# An antibody Fv against a loop surface of a DUF6970 protein

The surface covered by this antibody Fv consisted almost entirely of loops. It belonged to a DUF6970 domain-containing protein from Spirosoma, and it presented two adjacent cysteines, several aspartates, and a glycine-rich stretch carrying a phenylalanine and a threonine.

Target sequence: MSCQRDNLPSCVENQIKQIQAQGVWSPPAKIYQYRYQGRTVYFIPQRCCDIPSQLLDENCNQICSPDGGFTGAGDGRCSDFFKTRTDEKLIWEDTRR

Starting design: VH: QVQLVESGGGVVQPGRSLRLSCAASGFTFSSVHMHWVRQAPGKGLEWVAVIKPGGGNKYYADSVKGRFTISRDNSKNTLYLQMNSLRAEDTAVYYCARNRDTSPRAPMSFDIWGQGTMVTVSS VL: DIQMTQSPSTLSASVGDRVTITCRASQSVVERLAWYQQKPGKAPKLLIYKADSLQSGVPLRFSGSGSGTEFTLTISSLQPDDFATYYCQQSHPTLTFGQGTKVEIK

Backbone model:
């Protein structure tokens, strides 16, 4: 649960820095780690409303947007993500108010 | 009693503009997504546009993007469709429709429909 | 855009028949599919949402099934009130309707 330095990809650290350079999201941003389809992935919940969420591989290439968008279906890919993901870990949470 | 009533349809020439209204009653209009759906004579249904509860998030079918503007006035429980640069292919009955479930990941479907208003675009 | 194809386009049936209408999507829409009934001169009426959930007030003879790319609307015993045109509609990730299936009296 707590933020740990070991095994965190540098690209994920850069994602955190980019989010911190923005104003606080509503709701505040989070980054989760999961196991999904045999690999480690990083999930960034949607910033707000209709902004799509992001699911990233270990190199921070976007795999898909699992939800968000105007219909809530993201980009229409990874539709099984919420049903089949395992090993949830909160990697980082924006604590600014 | 839950009700949607469209108005503002008519016959107009190509290139002209028309504004449709949809009066809502019997539910909390300000808390739901609202849609326009159209049906050309003798044809099937085509989704046109959606507007979210806050009024700022609007999305359009490619066939109308840039020409139509959906809007809402929550204080009057009214949905609008401003249709500019009308074309013959915009000829249809226009329905306003309530989104059944506004939850973030819920599938969109339309549980309440108005009676429709006819728009005819012809020379 | 995802194409939604209904079959058959027209179906002739008698009161009491079991009627099955198919909707096929060009790509998976998971369970983000709804069914509507429309009678001439009237607005559509929601029958089924989320592939298999019956809308409040809709008779129990209507049922939906399927997921992914193939979906079925079934009327277990056709009634006189059921002669109408039926549409499927997807919302994954956009919004499109099938072309419709007209159910006529035999």
């Amino acid at each position: 649960m707590s933020c740990q330095r070991d095994n965190l990809p540098s690209c994920v650290e850069n994602q955190i820095k980019q989010i911190q350079a923005q104003g606080v999201w509503s709701p505040p941003a989070k980054i989760y780690q999961y196991r999904y389809q045999g690999r480690t992935v990083y999930f960034i919940p949607q910033r707000c409303c209709d902004i799509p969420s992001q699911l990233l591989d270990e190199n921070c290439n976007q795999i898909c947007s699992p939800d968000g968008g105007f219909t809530g279906a993201g980009d229409g890919r990874c539709s099984d993500f919420f049903k089949t993901r395992t090993d949830e870990k909160l990697i980082w949470e924006d604590t600014r108010r | 009693q839950v009700q949607l009533v469209e108005s503002g349809g008519g016959v107009v020439q190509p290139g002209r503009s028309l504004r449709l209204s949809c009066a809502a009653s019997g539910f909390t209009f300000s808390s739901v997504h609202m849609h326009w759906v159209r049906q050309a004579p003798g044809k099937g249904l085509e989704w046109v546009a959606v507007i979210k509860p806050g009024g700022g998030n609007k999305y359009y079918a490619d066939s109308v993007k840039g020409r139509f503007t959906i809007s809402r006035d929550n204080s009057k429980n009214t949905l609008y469709l401003q249709m500019n640069s009308l074309r013959a292919e915009d000829t249809a009955v226009y329905y306003c429709a309530r989104n059944r479930d506004t939850s973030p990941r819920a599938p969109m479907s339309f549980d309440i429909w108005g009676q429709g208003t006819m728009v005819t675009v012809s020379s | 855009d995802i194409q939604m194809t209904q079959s058959p386009s027209t179906l002739s049936a008698s009161v009491g028949d079991r009627v099955t209408i198919t909707c096929r999507a060009s790509q998976s829409v998971v369970e983000r599919l709804a069914w509507y009934q429309q009678k001439p001169g009237k607005a559509p009426k929601l029958l089924i949402y989320k592939a298999d959930s019956l809308q409040s007030g809709v008779p129990l003879r209507f049922s939906g099934s399927g997921s992914g790319t193939e979906f079925t609307l079934t009327i277990s015993s056709l009634q006189p009130d059921d002669f109408a045109t039926y549409y499927c509609q997807q919302s994954h990730p956009t919004l499109t309707f099938g072309q419709g299936t007209k159910v006529e009296i035999k």

All structures and binding effects described here were predicted by a model, and none was measured in an experiment. Binder residues are marked VH or VL, and unmarked residues belong to the target. Numbering is sequential along each chain and follows no antibody scheme.

At the outset, VH W47, V50, K52, Y59 and M108 surrounded target F70, while VH K52, N57 and Y59 made polar contacts with target D50. The VL loops lay along the target from T71 to S79. This starting design served as the first running best.

## Design 1

Incorporating VH Y59→T and VL P93→M was predicted to reduce affinity. In CDR-H2, the tyrosine had hydrogen-bonded to D50 and rested against F70. In CDR-L3, the proline had met D75 and G76 and bonded through its backbone to T71. The variant could not be placed reliably on the target, so its contacts were unknown, and neither mutation was kept.

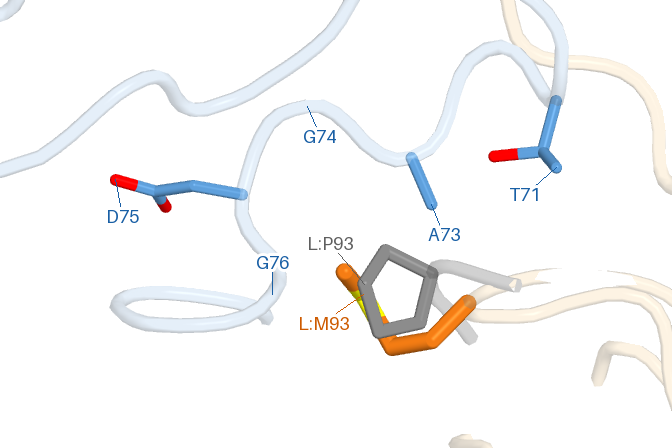
VL P93→M near target T71, D75 and G76, with the old side chain in gray, the new one in orange and target residues in blue. Only one of the repeated predictions is pictured each time, with dashes for its possible hydrogen bonds; the text counts only contacts that most of the models share.

## Design 2

When introduced into the starting design, VH G55→Y, VH M108→F, VL V30→A and VL L95→I greatly improved predicted binding. VH Y55 reached C48 and C49, whereas the glycine had made no lasting contact. VH F108, in CDR-H3, lay against F70 and T71 as the methionine had. VL I95 turned a glancing contact with F70 into packing against both residues, while VL A30 eased away from S79. VH K52 also gained a hydrogen bond to the G69 backbone.

Fuller nonpolar coverage probably helped, although no single mutation could be credited. All four were carried forward in the new running best.

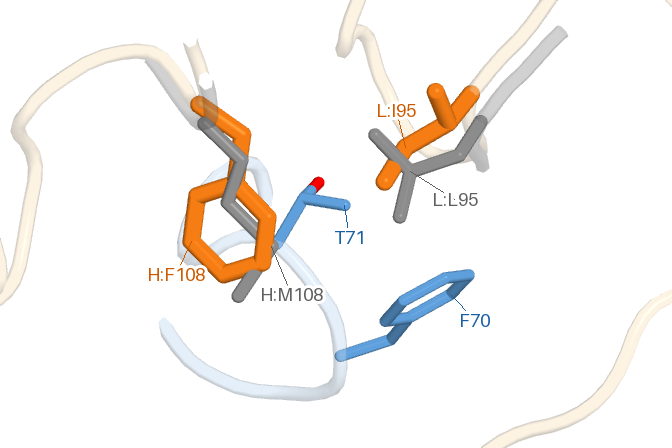
VH M108→F and VL L95→I beside target F70 and T71.

## Design 3

Introducing VL R32→Y and VL I95→E sharply decreased predicted affinity. The arginine, in CDR-L1, had hydrogen-bonded to the T71 backbone, and the isoleucine had covered F70 and T71. No dependable complex emerged, and the pair was dropped. Losing that bond or placing a carboxylate beside a phenyl ring could each have been costly.

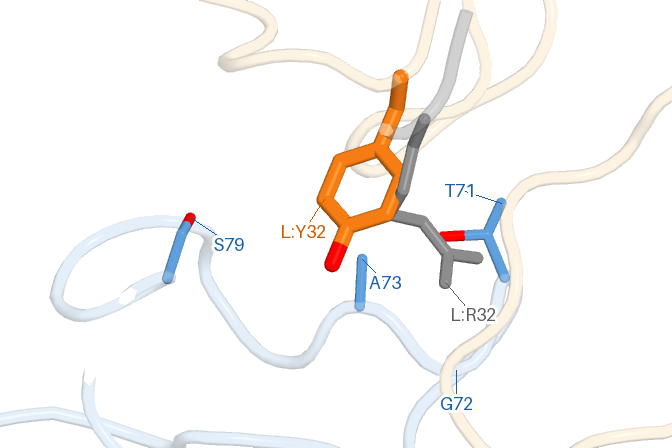
VL R32→Y near target T71, G72, A73 and S79.

## Design 4

When we introduced VL R32→F and VL T94→A, what we saw was much looser modelled binding. Phenylalanine preserved the contact with A73 but had no donor for the T71 backbone. The alanine only grazed F70, against which the threonine had packed. Either loss may have mattered, and the running best stood.

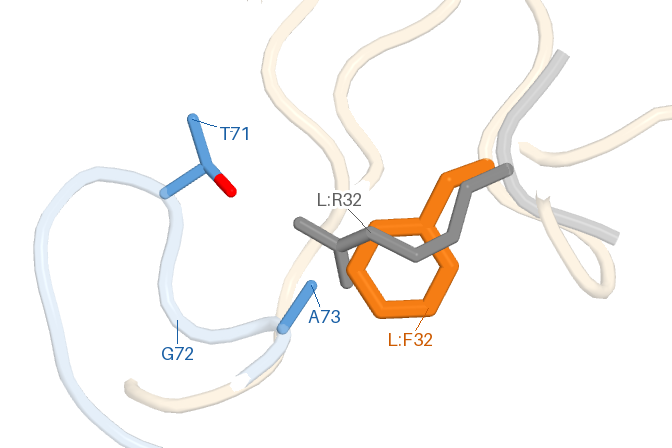
VL R32→F beside target T71, G72 and A73.

## Design 5

Incorporating VH Y59→F alone was predicted to lower affinity. The ring still lay against D50 and F70, but without its hydroxyl it could not hydrogen-bond to D50. VH N57 gained a bond to that aspartate, and VH Y55 lost contact with C48. Since only the hydroxyl had been removed, the comparison suggested that its bond was useful. Tyrosine stayed.

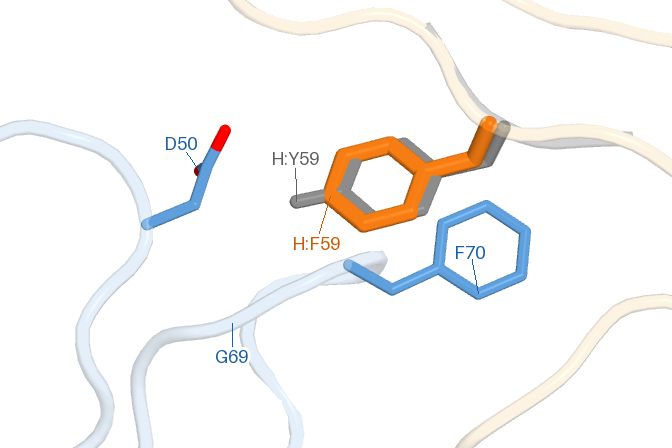
VH Y59→F with target D50, G69 and F70.

## Design 6

When introduced into the running best, VH Y59→K and VL P93→R severely impaired predicted binding. Despite its positive charge, the lysine contacted only F70 and made no salt bridge to D50. The arginine bonded to the G74 backbone but gave up the proline's contacts with T71 and G76. Adding positive charge near the target's aspartates was apparently not enough, and both mutations were discarded.

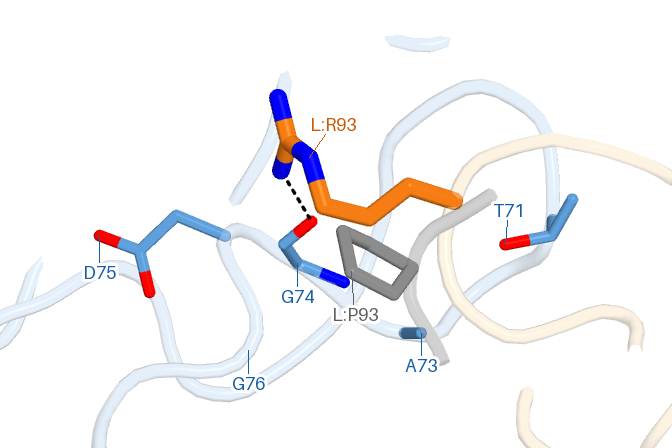
VL P93→R near target T71, G74, D75 and G76.

## Design 7

Introducing VH K52→Y and VH Y59→N greatly decreased computed affinity. The lysine had formed a salt bridge with D50 and hydrogen bonds to the G69 and F70 backbones, a combination that neutral tyrosine could not supply. Replacing two partners of D50 at once plausibly undid this region, but the model gave no trustworthy arrangement to inspect. Neither mutation was retained.

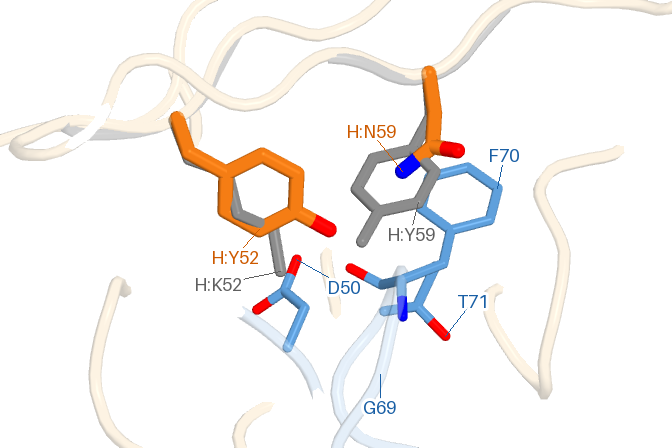
VH K52→Y and VH Y59→N, laid onto the earlier design's pose, with target D50, G69 and F70.

## Design 8

With VL P93→L introduced, we saw tighter predicted binding. Leucine kept the contact with D75 but lost the proline's packing against G76 and its backbone hydrogen bond to T71. Elsewhere, VH N57 gained a bond to D50, while VL S91 and VL I95 stopped packing against T71. These contacts did not readily explain the gain. The design became the running best.

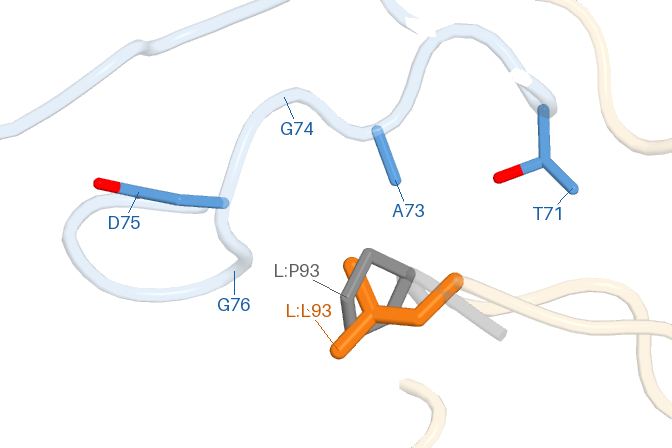
VL P93→L alongside target T71, D75 and G76.

## Design 9

Incorporating VL R32→T was predicted to reduce affinity. The arginine had bonded to the T71 backbone and leaned on A73, whereas threonine made no persistent contact. Threonine can donate a hydrogen bond, so the likely problem was its short reach. Arginine was retained.

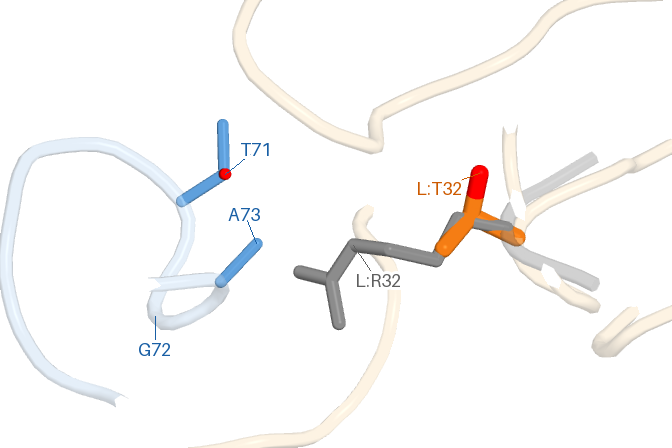
VL R32→T with target T71, G72 and A73.

## Design 10

When introduced together, VL E31→D and VL T94→S had essentially no effect on predicted binding. Before and after, VL position 31 only brushed K83, and VL position 94 only brushed F70 and T71. Such marginal contacts seemed to tolerate conservative shortening. The running best was unchanged.

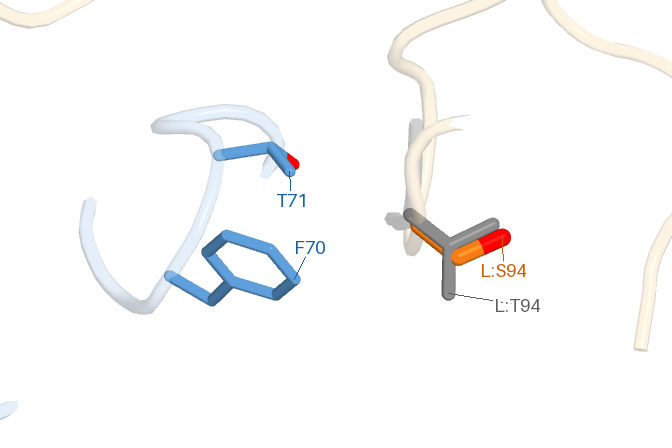
VL T94→S near target F70 and T71.

## Design 11

Introducing VH F108→Y left modelled affinity about the same. Tyrosine stayed against T71 and exchanged packing against F70 for a hydrogen bond to that residue's backbone. The gain and loss may have offset each other, and phenylalanine remained in the running best.

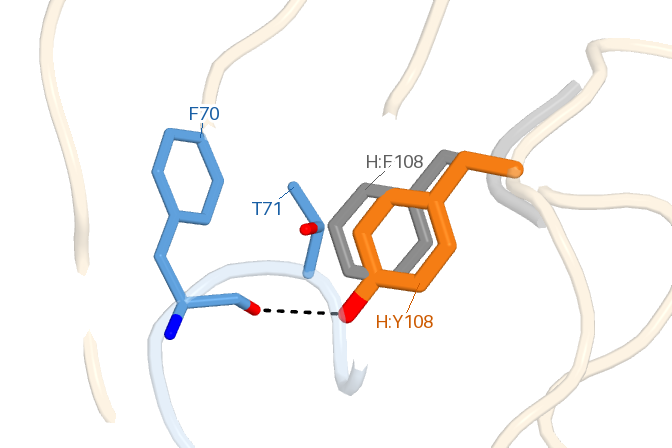
VH F108→Y beside target F70 and T71.

## Design 12

When we introduced VH Y59→L, the prediction was looser binding. Leucine still met F70 but lost both the packing and the hydrogen bond with D50. VH W47 and VL I95 also stopped packing against F70. As in design 5, a purely nonpolar side chain seemed to serve this partly acidic site less well, and it was not kept.

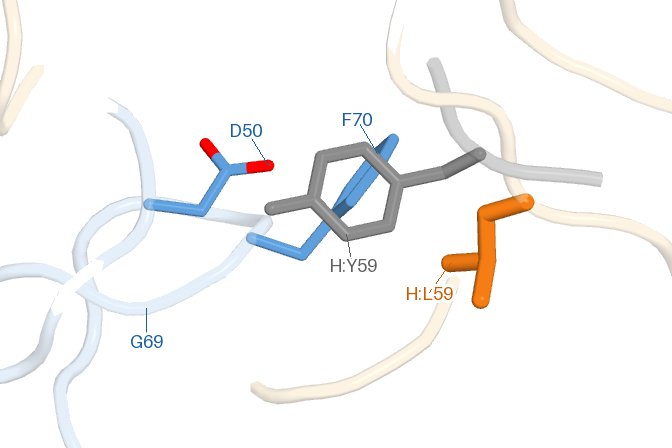
VH Y59→L near target D50, G69 and F70.

## Design 13

Incorporating VH R105→N and VL A30→V was predicted to boost affinity. In CDR-H3, the arginine had formed a salt bridge with D67 and touched F82. Asparagine instead hydrogen-bonded to Q46, D67 and the G68 backbone, and sat against D67 and G72. The valine restored the starting residue and only skimmed S79.

A compact amide, able both to donate and to accept hydrogen bonds, plausibly suited this polar site, though neither mutation was tested alone. Both entered the running best.

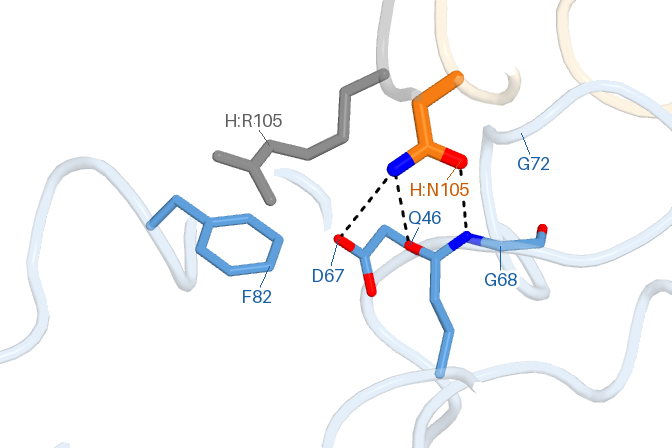
VH R105→N among target Q46, D67, G68, G72 and F82.

## Design 14

When introduced into this binder, VH N57→R, VH N105→L, VH A106→Q and VL I95→W greatly impaired predicted binding. VH N57 had bonded to the C49 backbone, and VH A106 had just reached T71. Leucine could not reproduce the side-chain bonds of VH N105, and tryptophan may have crowded F70. With the binding geometry uncertain, the cause remained open. All four were dropped.

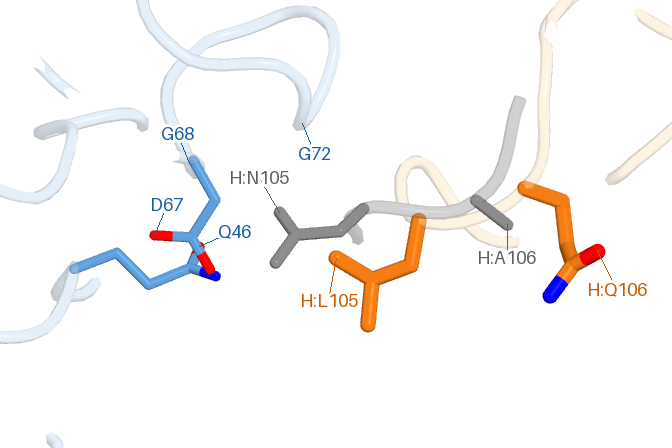
VH N105→L and VH A106→Q near target Q46, D67, G68 and G72.

## Design 15

Introducing VH Y55→L, VL V30→S, VL L93→S and VL T94→S decreased computed affinity. VH L55 held C49 but lost C48, while VL S30 and VL S93 made no consistent contact where their predecessors had reached S79 and D75. VL S94 remained marginal. The smaller side chains probably covered too little of the target between them, and the running best stood.

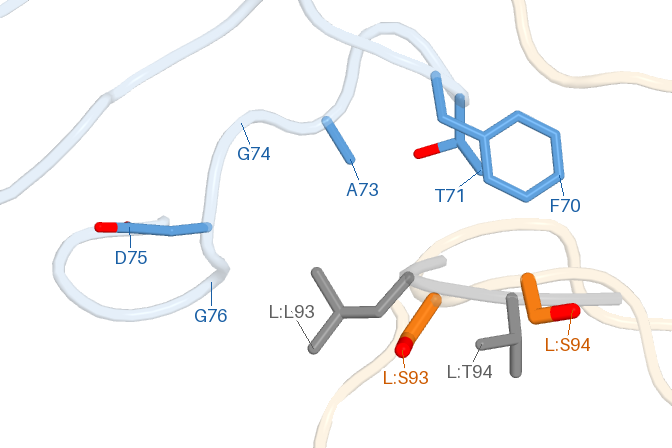
VL L93→S and VL T94→S near target F70, T71 and D75.

## Design 16

With VH K52→M and VH Y59→P introduced, we saw far looser predicted binding. Methionine lacked the charged amine that had engaged D50 and the G69 and F70 backbones. Proline lacked tyrosine's aromatic ring and hydroxyl, and might also have distorted the binder's backbone. These remained inferences, because the model settled on no convincing complex. The pair was discarded.

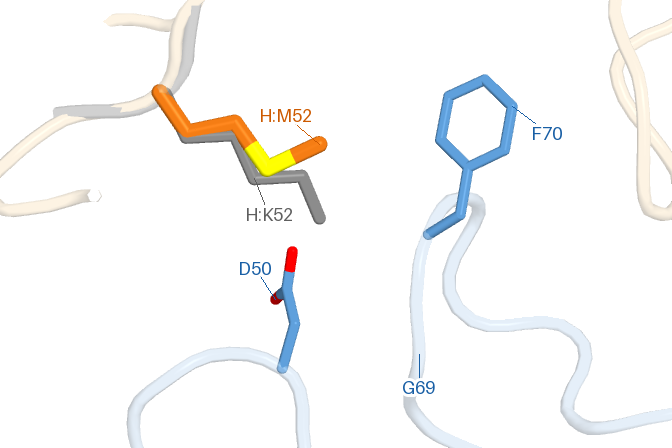
VH K52→M, laid onto the earlier design's pose, with target D50, G69 and F70.

## Design 17

Incorporating VH Y59→W, VH P104→Y, VL L93→P and VL T94→Y was predicted to reduce affinity greatly. Tryptophan preserved the bond to D50 and the packing against D50 and F70. At two formerly marginal positions, VH Y104 now met D50 and VL Y94 met F70. VL P93 recovered its original contacts, reversing the favorable mutation of design 8. The contacts did not account for so large a loss, and none of the four was kept.

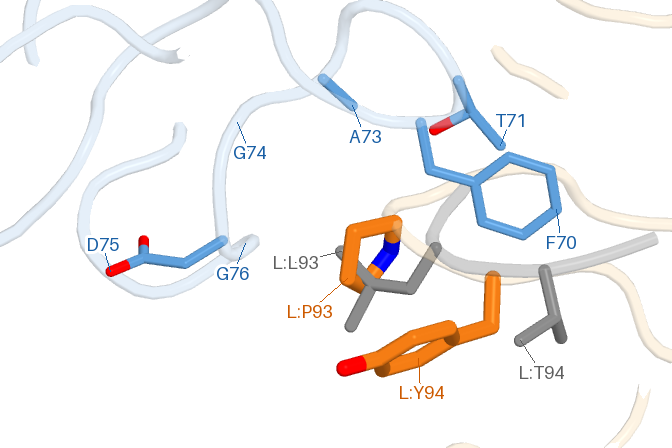
VL L93→P and VL T94→Y with target F70, T71, D75 and G76.

## Design 18

When introduced into the running best, VL R32→Q and VL L93→M strongly impaired modelled binding. Methionine lay against D75 as leucine had, but glutamine lost the arginine's hold on T71 and A73. VH K52 also lost its bond to G69, VH Y55 its packing with C48, and VL I95 its packing with F70. The result fitted a need for arginine's reach without isolating it, and both mutations were dropped.

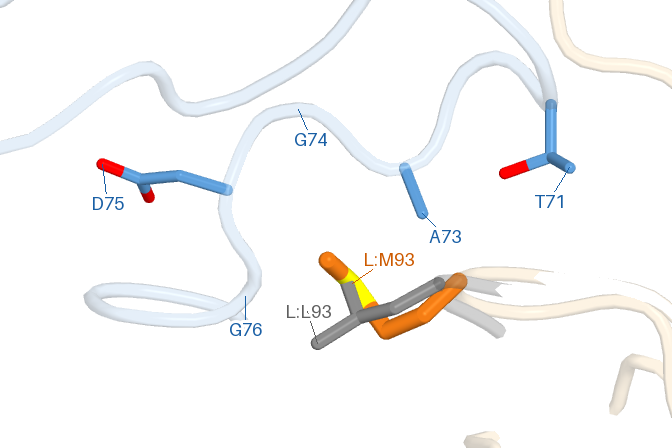
VL L93→M near target G74, D75 and G76.

## What the target wanted from a binder

Design 13 was the overall best, with predicted binding far better than that of the start. It differed from the starting design by VH G55→Y, VH R105→N, VH M108→F, VL P93→L and VL L95→I.

Final design: VH: QVQLVESGGGVVQPGRSLRLSCAASGFTFSSVHMHWVRQAPGKGLEWVAVIKPGYGNKYYADSVKGRFTISRDNSKNTLYLQMNSLRAEDTAVYYCARNRDTSPNAPFSFDIWGQGTMVTVSS VL: DIQMTQSPSTLSASVGDRVTITCRASQSVVERLAWYQQKPGKAPKLLIYKADSLQSGVPLRFSGSGSGTEFTLTISSLQPDDFATYYCQQSHLTITFGQGTKVEIK

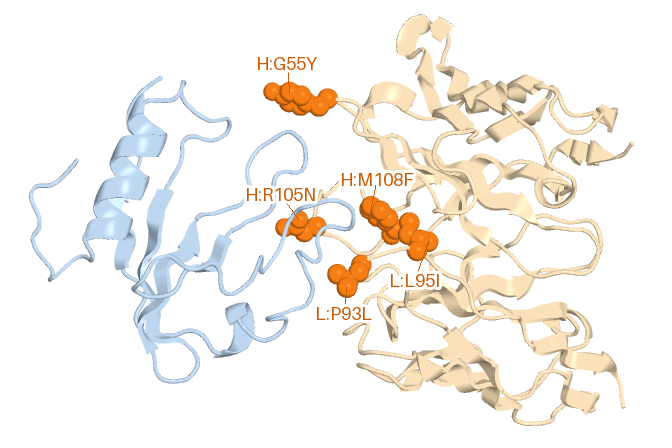
The whole final complex, with the target in pale blue, the binder in pale orange and the side chains that differ from the start as orange spheres.

The predictions favored a nonpolar enclosure for target F70, built from framework residue VH W47 together with VH Y59, VL I95 and phenylalanine or tyrosine at VH 108. Around it, they favored well-placed polar groups: the amine of VH K52 and the hydroxyl of VH Y59 for target D50, and the long donor side chain of VL R32 for the target T71 backbone. Leucine was preferred to proline at VL 93, beside target D75. Tyrosine at VH 55, over the cysteines, and asparagine at VH 105, by target Q46 and D67, were also favored, though only in combination with other mutations.

Conservative changes at VL 31 and VL 94 were tolerated. The predictions argued against removing the VH Y59 hydroxyl or replacing VL R32. On the less direct evidence of combined mutations, they also disfavored neutralizing VH K52, putting a charged or very bulky residue at VL 95, and shrinking several contact residues at once.